An aspartate on one strand of the target, a cupin from Pseudomonadota, was the most distinctive residue of the site, ringed by the heavy-chain side chains of an antibody Fv. All structures and outcomes here were computed rather than measured.

Target sequence: MSKSLASKSFTNPDVLKEPDKTHSASVDLGVATATKLVLQPGWKWSECVKPLVGGHSCQAAHVGVVIQGSMTVAHDDGSEITVHAGDAYTFAPGHDGWVNGDIEFIGYEVTVSAKNFGAWSTANT

Starting design, numbered sequentially along each chain: VH: QVQLVQSGAEVKKPGASVKVSCKASGYTFTKYHINWMRQAPGQGLEWMGWINPKNGSTKYADKFQGRVTFTLDTSISTAYMELSRLRSDDTAVYYCARTGDSGPELAYWGQGTLVTVSS VL: DVVMTQSPLSLPVTLGQPASISCRSSQSLEDIFGATTLHWYLQKPGQSPQLLIYKLSNRASGVPDRFSGSGSGTDFTLKISRVEAEDVGVYYCMQDLYLSATFGQGTKLEIK

Backbone model:
Amino acid sequence: MSKSLASKSFTNPDVLKEPDKTHSASVDLGVATATKLVLQPGWKWSECVKPLVGGHSCQAAHVGVVIQGSMTVAHDDGSEITVHAGDAYTFAPGHDGWVNGDIEFIGYEVTVSAKNFGAWSTANT
Amino acid sequence: QVQLVQSGAEVKKPGASVKVSCKASGYTFTKYHINWMRQAPGQGLEWMGWINPKNGSTKYADKFQGRVTFTLDTSISTAYMELSRLRSDDTAVYYCARTGDSGPELAYWGQGTLVTVSS
Amino acid sequence: DVVMTQSPLSLPVTLGQPASISCRSSQSLEDIFGATTLHWYLQKPGQSPQLLIYKLSNRASGVPDRFSGSGSGTDFTLKISRVEAEDVGVYYCMQDLYLSATFGQGTKLEIK
Repeated sequence: MSKSLASKSFTNPDVLKEPDKTHSASVDLGVATATKLVLQPGWKWSECVKPLVGGHSCQAAHVGVVIQGSMTVAHDDGSEITVHAGDAYTFAPGHDGWVNGDIEFIGYEVTVSAKNFGAWSTANT
Repeated sequence: QVQLVQSGAEVKKPGASVKVSCKASGYTFTKYHINWMRQAPGQGLEWMGWINPKNGSTKYADKFQGRVTFTLDTSISTAYMELSRLRSDDTAVYYCARTGDSGPELAYWGQGTLVTVSS
Repeated sequence: DVVMTQSPLSLPVTLGQPASISCRSSQSLEDIFGATTLHWYLQKPGQSPQLLIYKLSNRASGVPDRFSGSGSGTDFTLKISRVEAEDVGVYYCMQDLYLSATFGQGTKLEIK
């Protein structure tokens, strides 16, 4: 169903969202959605995003990589992690996060549906 | 005020194509996605996909991939949906809808276009 | 893809009484920002669908406050605190996570 090969530029995204201190550019690749995040110094989910979406903490699951800057994420279970440029990360639902220092955070996240990816892998079965 | 006005009802034979238009007014056409849905008689709503008027990008629901094409004429603020190789079970009311001011919800709907496919 | 399941499919109610419609998703509907991408629509007889509730619990412009949306995880509910004659029609839940949308089957609300 999906094209076998696809590419899109984040400078011409399918969806752009810019809550306070946030640049989120998403592209639809068929089997996956990719998002480029650029978060300004002083960004904190509970300050910049929570007023728009509500809830006690962010309930999204995240998988991504850091290209630039640093971010600290605190989970509702009391654990905390700091990620830096070059790191890969996952953040389980139930967290808050904030950009460290004076450098923009730049990261990429990819969301893959198991069924969409499975459809490619099962197309010949 | 935001308004989406669709083209009139169509009667088609199996194997033909149909092209439904959706003329937008009351807002900046390139700022919001246009989504397409259909509803067979007595049935529920079915999402067909969207087109981004800013850059022409599209997403089609898997069921319609290969048979549906979304196009635009931005000079007249109009979106088009073309469905090819029509079958009798393509008989439905077809809707266009624009996303909301601050989100992807389908806030503004056209009046619908009945497409009847019969021998 | 994400499957949306509504219940009941037919809902006869007495005028002035509360009504409740359930919607269940095959997976969680939180986007990258943590917003729940679940919306409710009403299609009155002979009309196009109209947005009632967006992002779980936000009422669209002009929607009376007797309509409310709630839920968590994969279970969502639309409530009408006191049904009026103008509320007759078919109610749909919809999700749009991953830049694609799916509707529930619809719930037909009628006055008995």

That aspartate, target D14, formed hydrogen bonds with heavy-chain S57 and, through its backbone, with heavy-chain H33 and N52, while heavy-chain W50 lay against it. Heavy-chain K59 paired with target D28. In CDR-L1, light-chain F33 nestled among target K17, P19, T22, S24 and V49. Each round was compared with the reference, the best design so far, beginning with this one.

Round 1 combined heavy-chain W50R and K59Y, and the variant was predicted to bind far more weakly than the reference. In CDR-H2, the tryptophan had covered target D14 and the lysine had formed a salt bridge with target D28. The variant could not be placed reliably, so either loss may have mattered. Offering the aspartate an arginine evidently did not compensate.

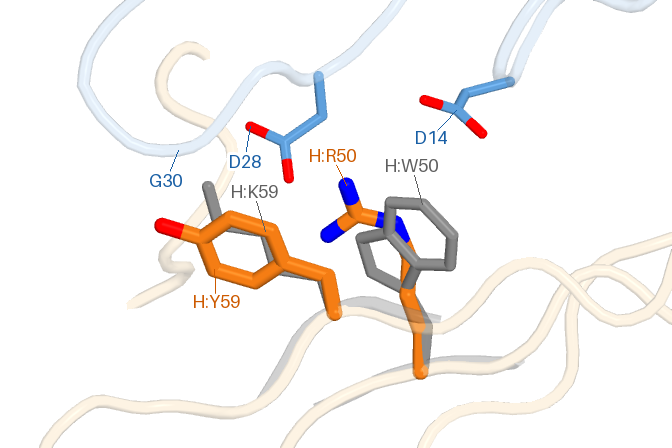
Heavy-chain W50R and K59Y are overlaid on the reference pose, with old side chains gray, new ones orange, and target D14, D28 and G30 blue. Dashes in these pictures mark polar contacts in a single prediction; the text goes by what most predictions agree on, which may be fewer bonds.

With heavy-chain S57Y and light-chain Y98F in round 2, the modelled complex seemed more loosely bound. The serine had hydrogen-bonded to target D14, and the CDR-L3 tyrosine had rested on target T111. A bulky ring may fit poorly beside the aspartate, but no dependable structure emerged, and neither mutation was tested alone.

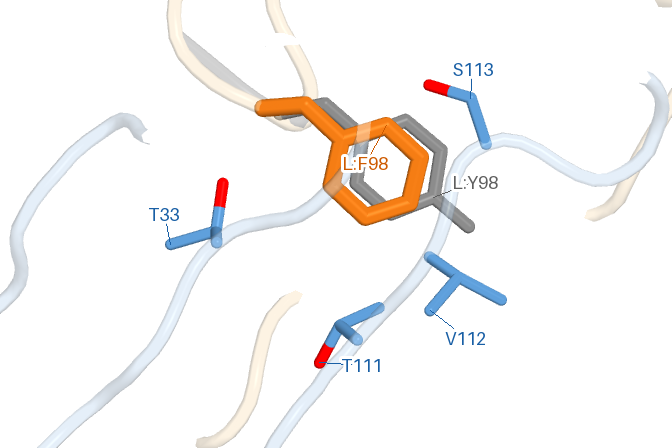
Light-chain Y98F is shown with target T33, T111, V112 and S113.

In round 3, heavy-chain W50H and S57H severely compromised predicted affinity. Both original residues had met target D14, one by packing and one by hydrogen bonding. Histidine can do either, but it is smaller than tryptophan and larger than serine, and perhaps matched neither geometry. The variant's binding mode remained uncertain.

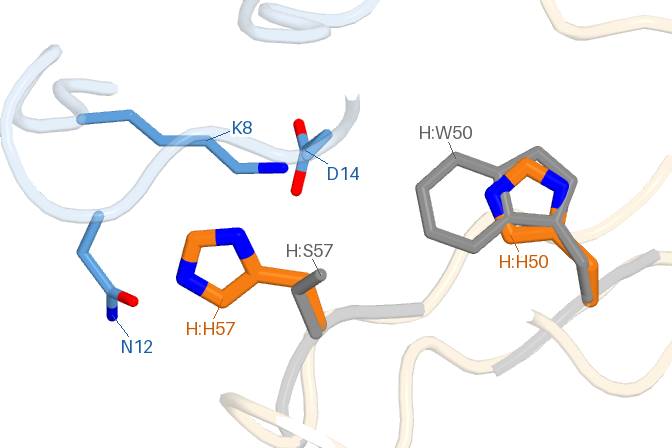
Heavy-chain W50H and S57H are overlaid on the reference pose near target K8, N12 and D14.

Round 4 examined light-chain G34Y and A35L, and the result was a large computed loss in binding. The glycine had only grazed target V53, C58, Q59 and A60, while the alanine sat against V53. Although no reliable pose was available to confirm it, this stretch of CDR-L1 probably ran too close to the target to accept both larger side chains.

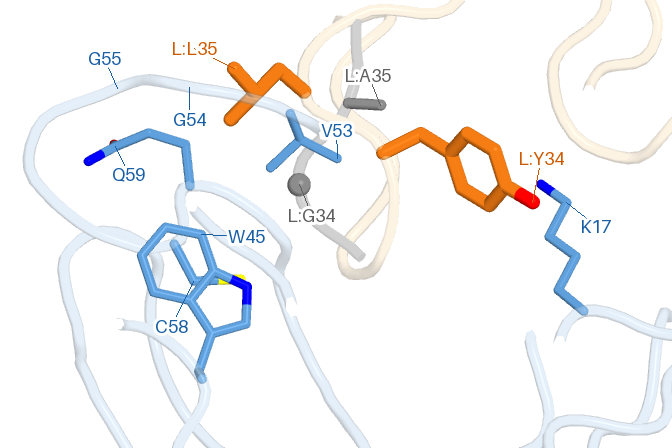
Light-chain G34Y and A35L are overlaid on the reference pose near target W45, V53, C58 and Q59.

Introducing heavy-chain S102F in round 5 gave tighter predicted binding. The serine, in CDR-H3, had made no lasting contact, whereas the phenylalanine reached target P19, L52 and V53. These residues form a nonpolar patch, and covering it with an aromatic ring plausibly supplied the gain. The mutation was carried into the reference.

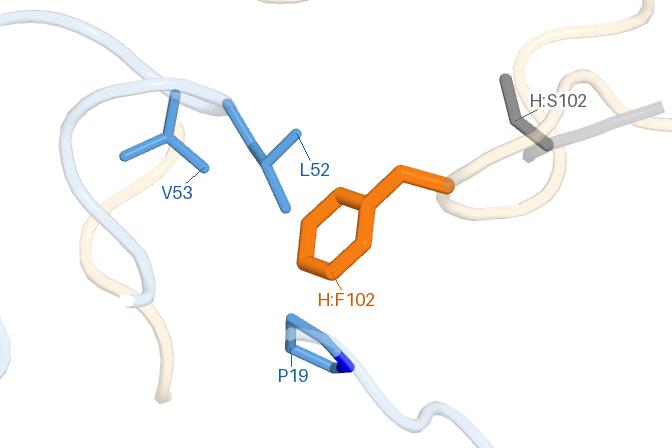
Heavy-chain S102F is shown with target P19, L52 and V53.

Round 6 paired heavy-chain F102D with light-chain Y98D, and the variant was predicted to bind about as well as the reference. Heavy-chain D102 gave up the nonpolar patch, and light-chain D98 merely brushed target T33 and T111, where tyrosine had leaned on T111 and S113. Meanwhile, light-chain D31 regained a salt bridge with target K17 seen in the starting design, which may have offset the losses. Neither mutation was kept.

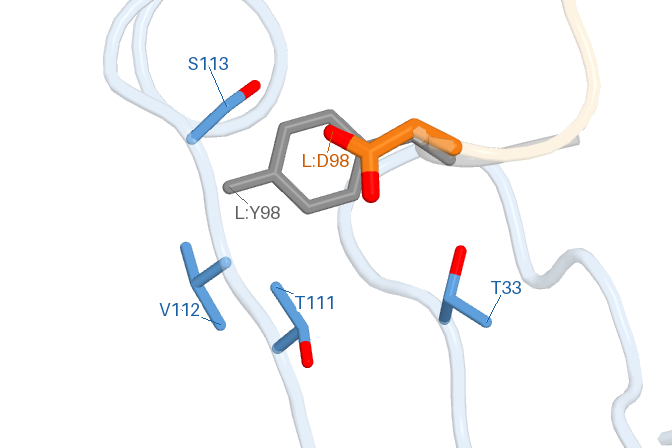
Light-chain Y98D is shown with target T33, T111, V112 and S113.

With light-chain Y98N alone in round 7, the modelled complex seemed about as tightly bound as before. Asparagine traded the ring's packing against target T111 and S113 for glancing contact with T33 and T111. The tyrosine therefore appeared to contribute little, despite lying in the interface. The reference was unchanged.

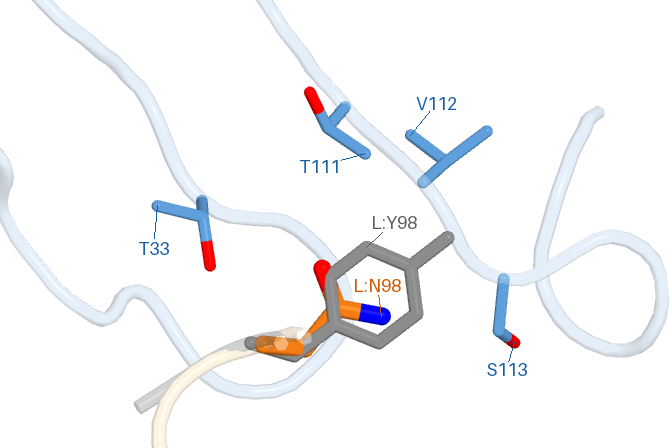
Light-chain Y98N is shown with target T33, T111, V112 and S113.

In round 8, heavy-chain W50S sharply reduced predicted affinity. Serine removed the broad indole surface that had lain against target D14, and the complex no longer had a well-defined arrangement. This single mutation implicated the tryptophan directly and agreed with the losses in the pairs containing arginine or histidine there.

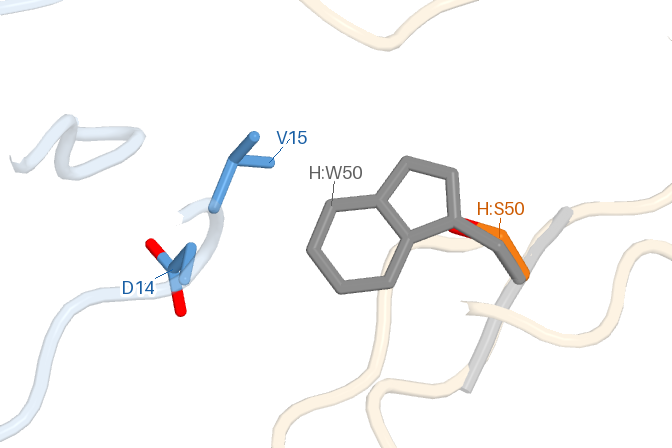
Heavy-chain W50S is overlaid on the reference pose beside target D14 and V15.

Round 9 examined heavy-chain G103T and light-chain G34E, and computed binding fell far below the reference. The heavy-chain glycine had skimmed target K17, and the light-chain glycine target V53 and the C58 to A60 loop. Glycine permits close approach and unusual backbone angles, so either replacement could have disturbed its loop, but the structure was too uncertain to say which.

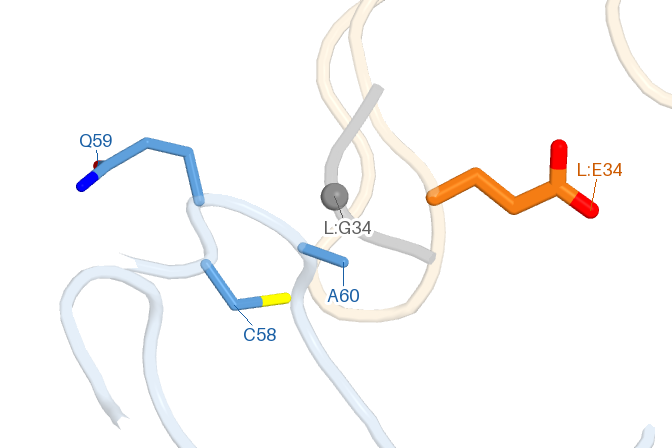
Light-chain G34E is overlaid on the reference pose beside target C58, Q59 and A60.

Introducing light-chain I32F and Y98P in round 10 gave looser predicted binding. The phenylalanine kept the isoleucine's contact with target T35 and added L37, H62 and E109, while the proline lost touch with target T111 and S113. Since the tyrosine had seemed dispensable, contacts alone did not explain the decline. Proline may have strained CDR-L3, or the larger ring may have fitted awkwardly.

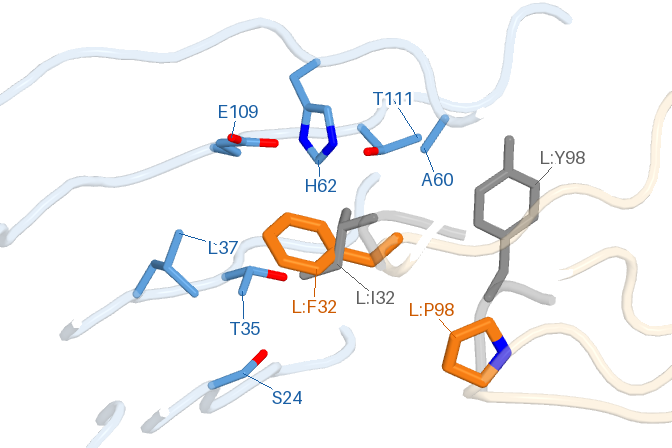
Light-chain I32F and Y98P are shown with target T35, L37, H62, E109 and T111.

Round 11 combined light-chain E30I and Y98N, and the variant was predicted to bind more tightly than the reference. The glutamate had rested on target Q59, whereas isoleucine covered both Q59 and A60. The asparagine again only skirted target T33 and T111. Because Y98N alone had been neutral, the gain probably came from E30I, whose nonpolar side chain costs less to withdraw from water than a carboxylate. Both mutations entered the reference.

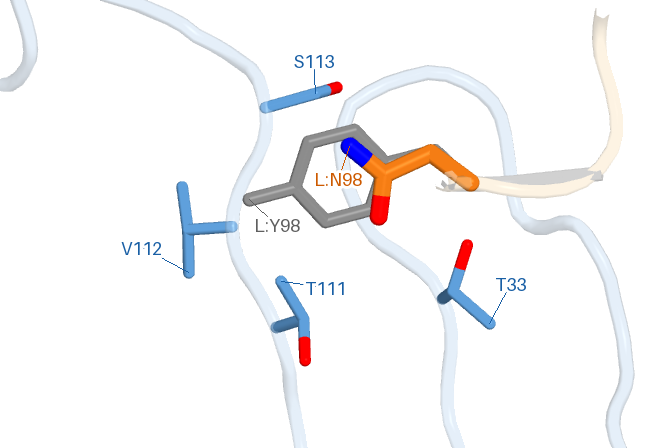
Light-chain Y98N is drawn beside target T33, T111, V112 and S113.

With heavy-chain I34M and light-chain I32S in round 12, the modelled complex seemed less firmly bound. The heavy-chain position made no persistent contact in either form. The light-chain serine lost the packing against target T35 and lay only at the fringe of A60 and H62. That loss was the likelier cause, although an indirect effect of the methionine could not be excluded.

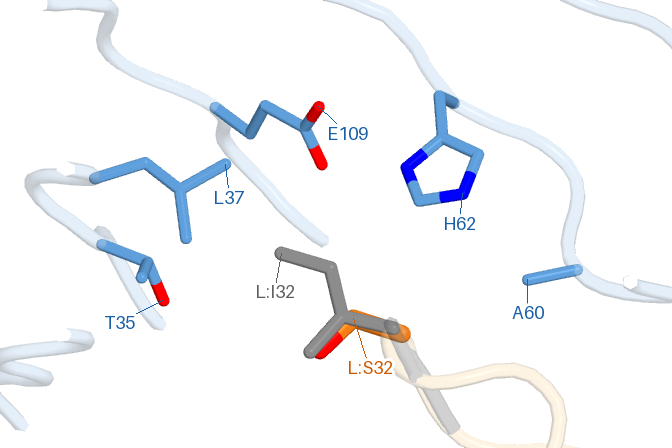
Light-chain I32S is shown with target T35, L37, A60, H62 and E109.

In round 13, light-chain D31Y greatly weakened predicted affinity. The aspartate had only lightly touched target K17 and A60 in the reference, too little to explain the effect, and the variant yielded no trustworthy pose. Its salt bridge with K17 in other designs suggested a useful charge pairing, though tyrosine may simply have been too large.

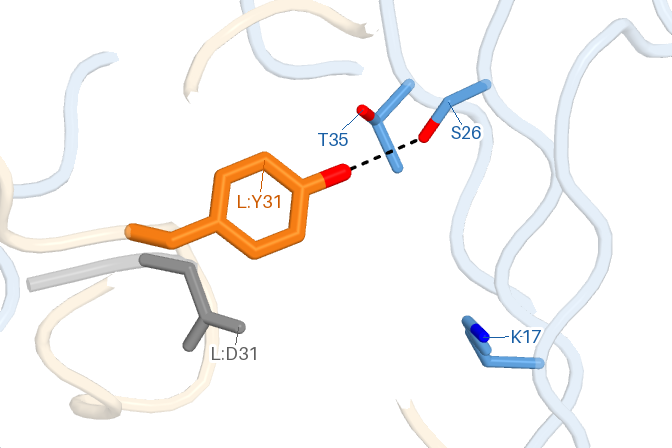
Light-chain D31Y is shown with target K17, S26 and T35.

Round 14 examined light-chain D31I and G34L, and the result was a steep loss in computed binding. The pair removed the negative charge near target K17 and added bulk beside target V53 and C58 to A60, leaving the binding mode unresolved. Their effects could not be separated, but every variant altered at either position had fared very poorly.

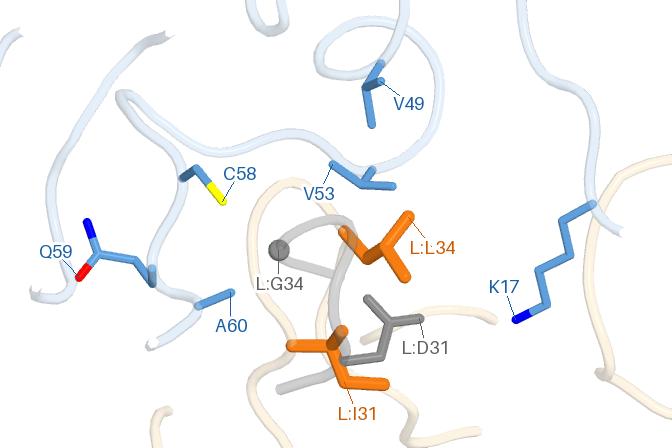
Light-chain D31I and G34L are overlaid on the reference pose near target K17, V53, C58, Q59 and A60.

Introducing heavy-chain P104N and light-chain L99M in round 15 gave much tighter predicted binding. Proline had scarcely reached target K17, whereas asparagine hydrogen-bonded to it, and the backbone of heavy-chain F102 now did so too. Leucine had touched target V15, D28 and T33; the longer, more flexible methionine left T33 and spread across D14, V15, S26, V27 and D28. Better polar pairing, a closer fit to the strands or both could have produced the gain. Both mutations were kept.

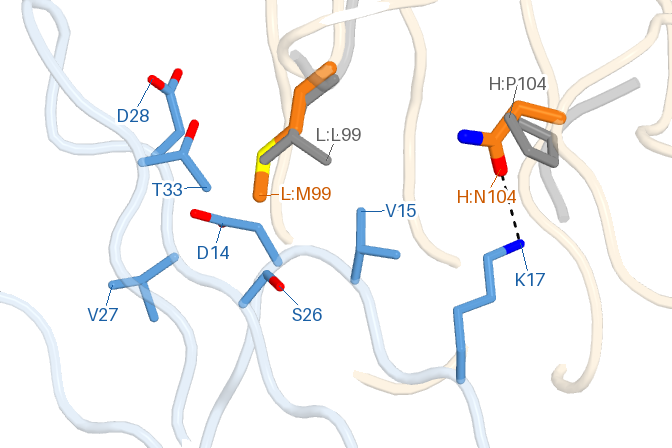
Heavy-chain P104N and light-chain L99M are shown with target D14, V15, K17, S26, V27, D28 and T33.

The best design thus carried heavy-chain S102F and P104N with light-chain E30I, Y98N and L99M, and it was predicted to bind far better than the starting design.

Final sequence: VH: QVQLVQSGAEVKKPGASVKVSCKASGYTFTKYHINWMRQAPGQGLEWMGWINPKNGSTKYADKFQGRVTFTLDTSISTAYMELSRLRSDDTAVYYCARTGDFGNELAYWGQGTLVTVSS VL: DVVMTQSPLSLPVTLGQPASISCRSSQSLIDIFGATTLHWYLQKPGQSPQLLIYKLSNRASGVPDRFSGSGSGTDFTLKISRVEAEDVGVYYCMQDLNMSATFGQGTKLEIK

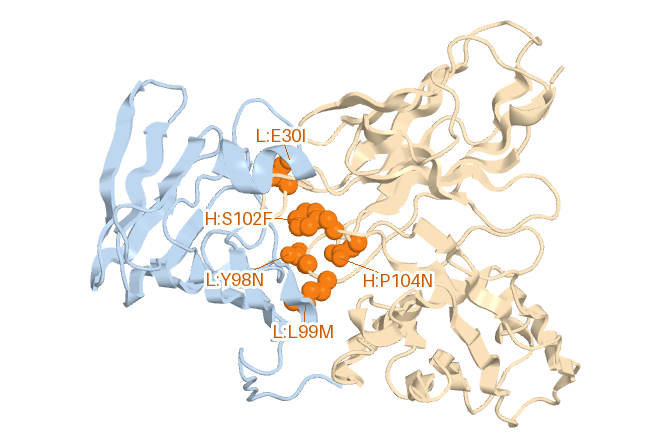
The final complex is shown with the target pale blue, the binder pale orange, and side chains that differ from the start as orange spheres.

Overall, the predictions favored keeping the cluster around target D14 intact, most clearly the large aromatic heavy-chain W50. The small hydrogen-bonding heavy-chain S57, and K59 opposite target D28, were supported only by paired mutations. Heavy-chain H33, N52 and N55 and light-chain F33 also carried the modelled interface but were never varied.

Elsewhere, the predictions favored an aromatic ring at heavy-chain 102 over target P19 and L52, and branched nonpolar side chains at light-chain 30 and 32, against target Q59 and A60 and against T35, respectively. A hydrogen-bonding partner for target K17 at heavy-chain 104 was favored jointly with a flexible nonpolar residue at light-chain 99, while light-chain 98 needed no ring. The changes to avoid were replacing heavy-chain W50, exchanging light-chain D31 for a bulky uncharged residue and, on the evidence of pairs alone, enlarging light-chain G34 and A35.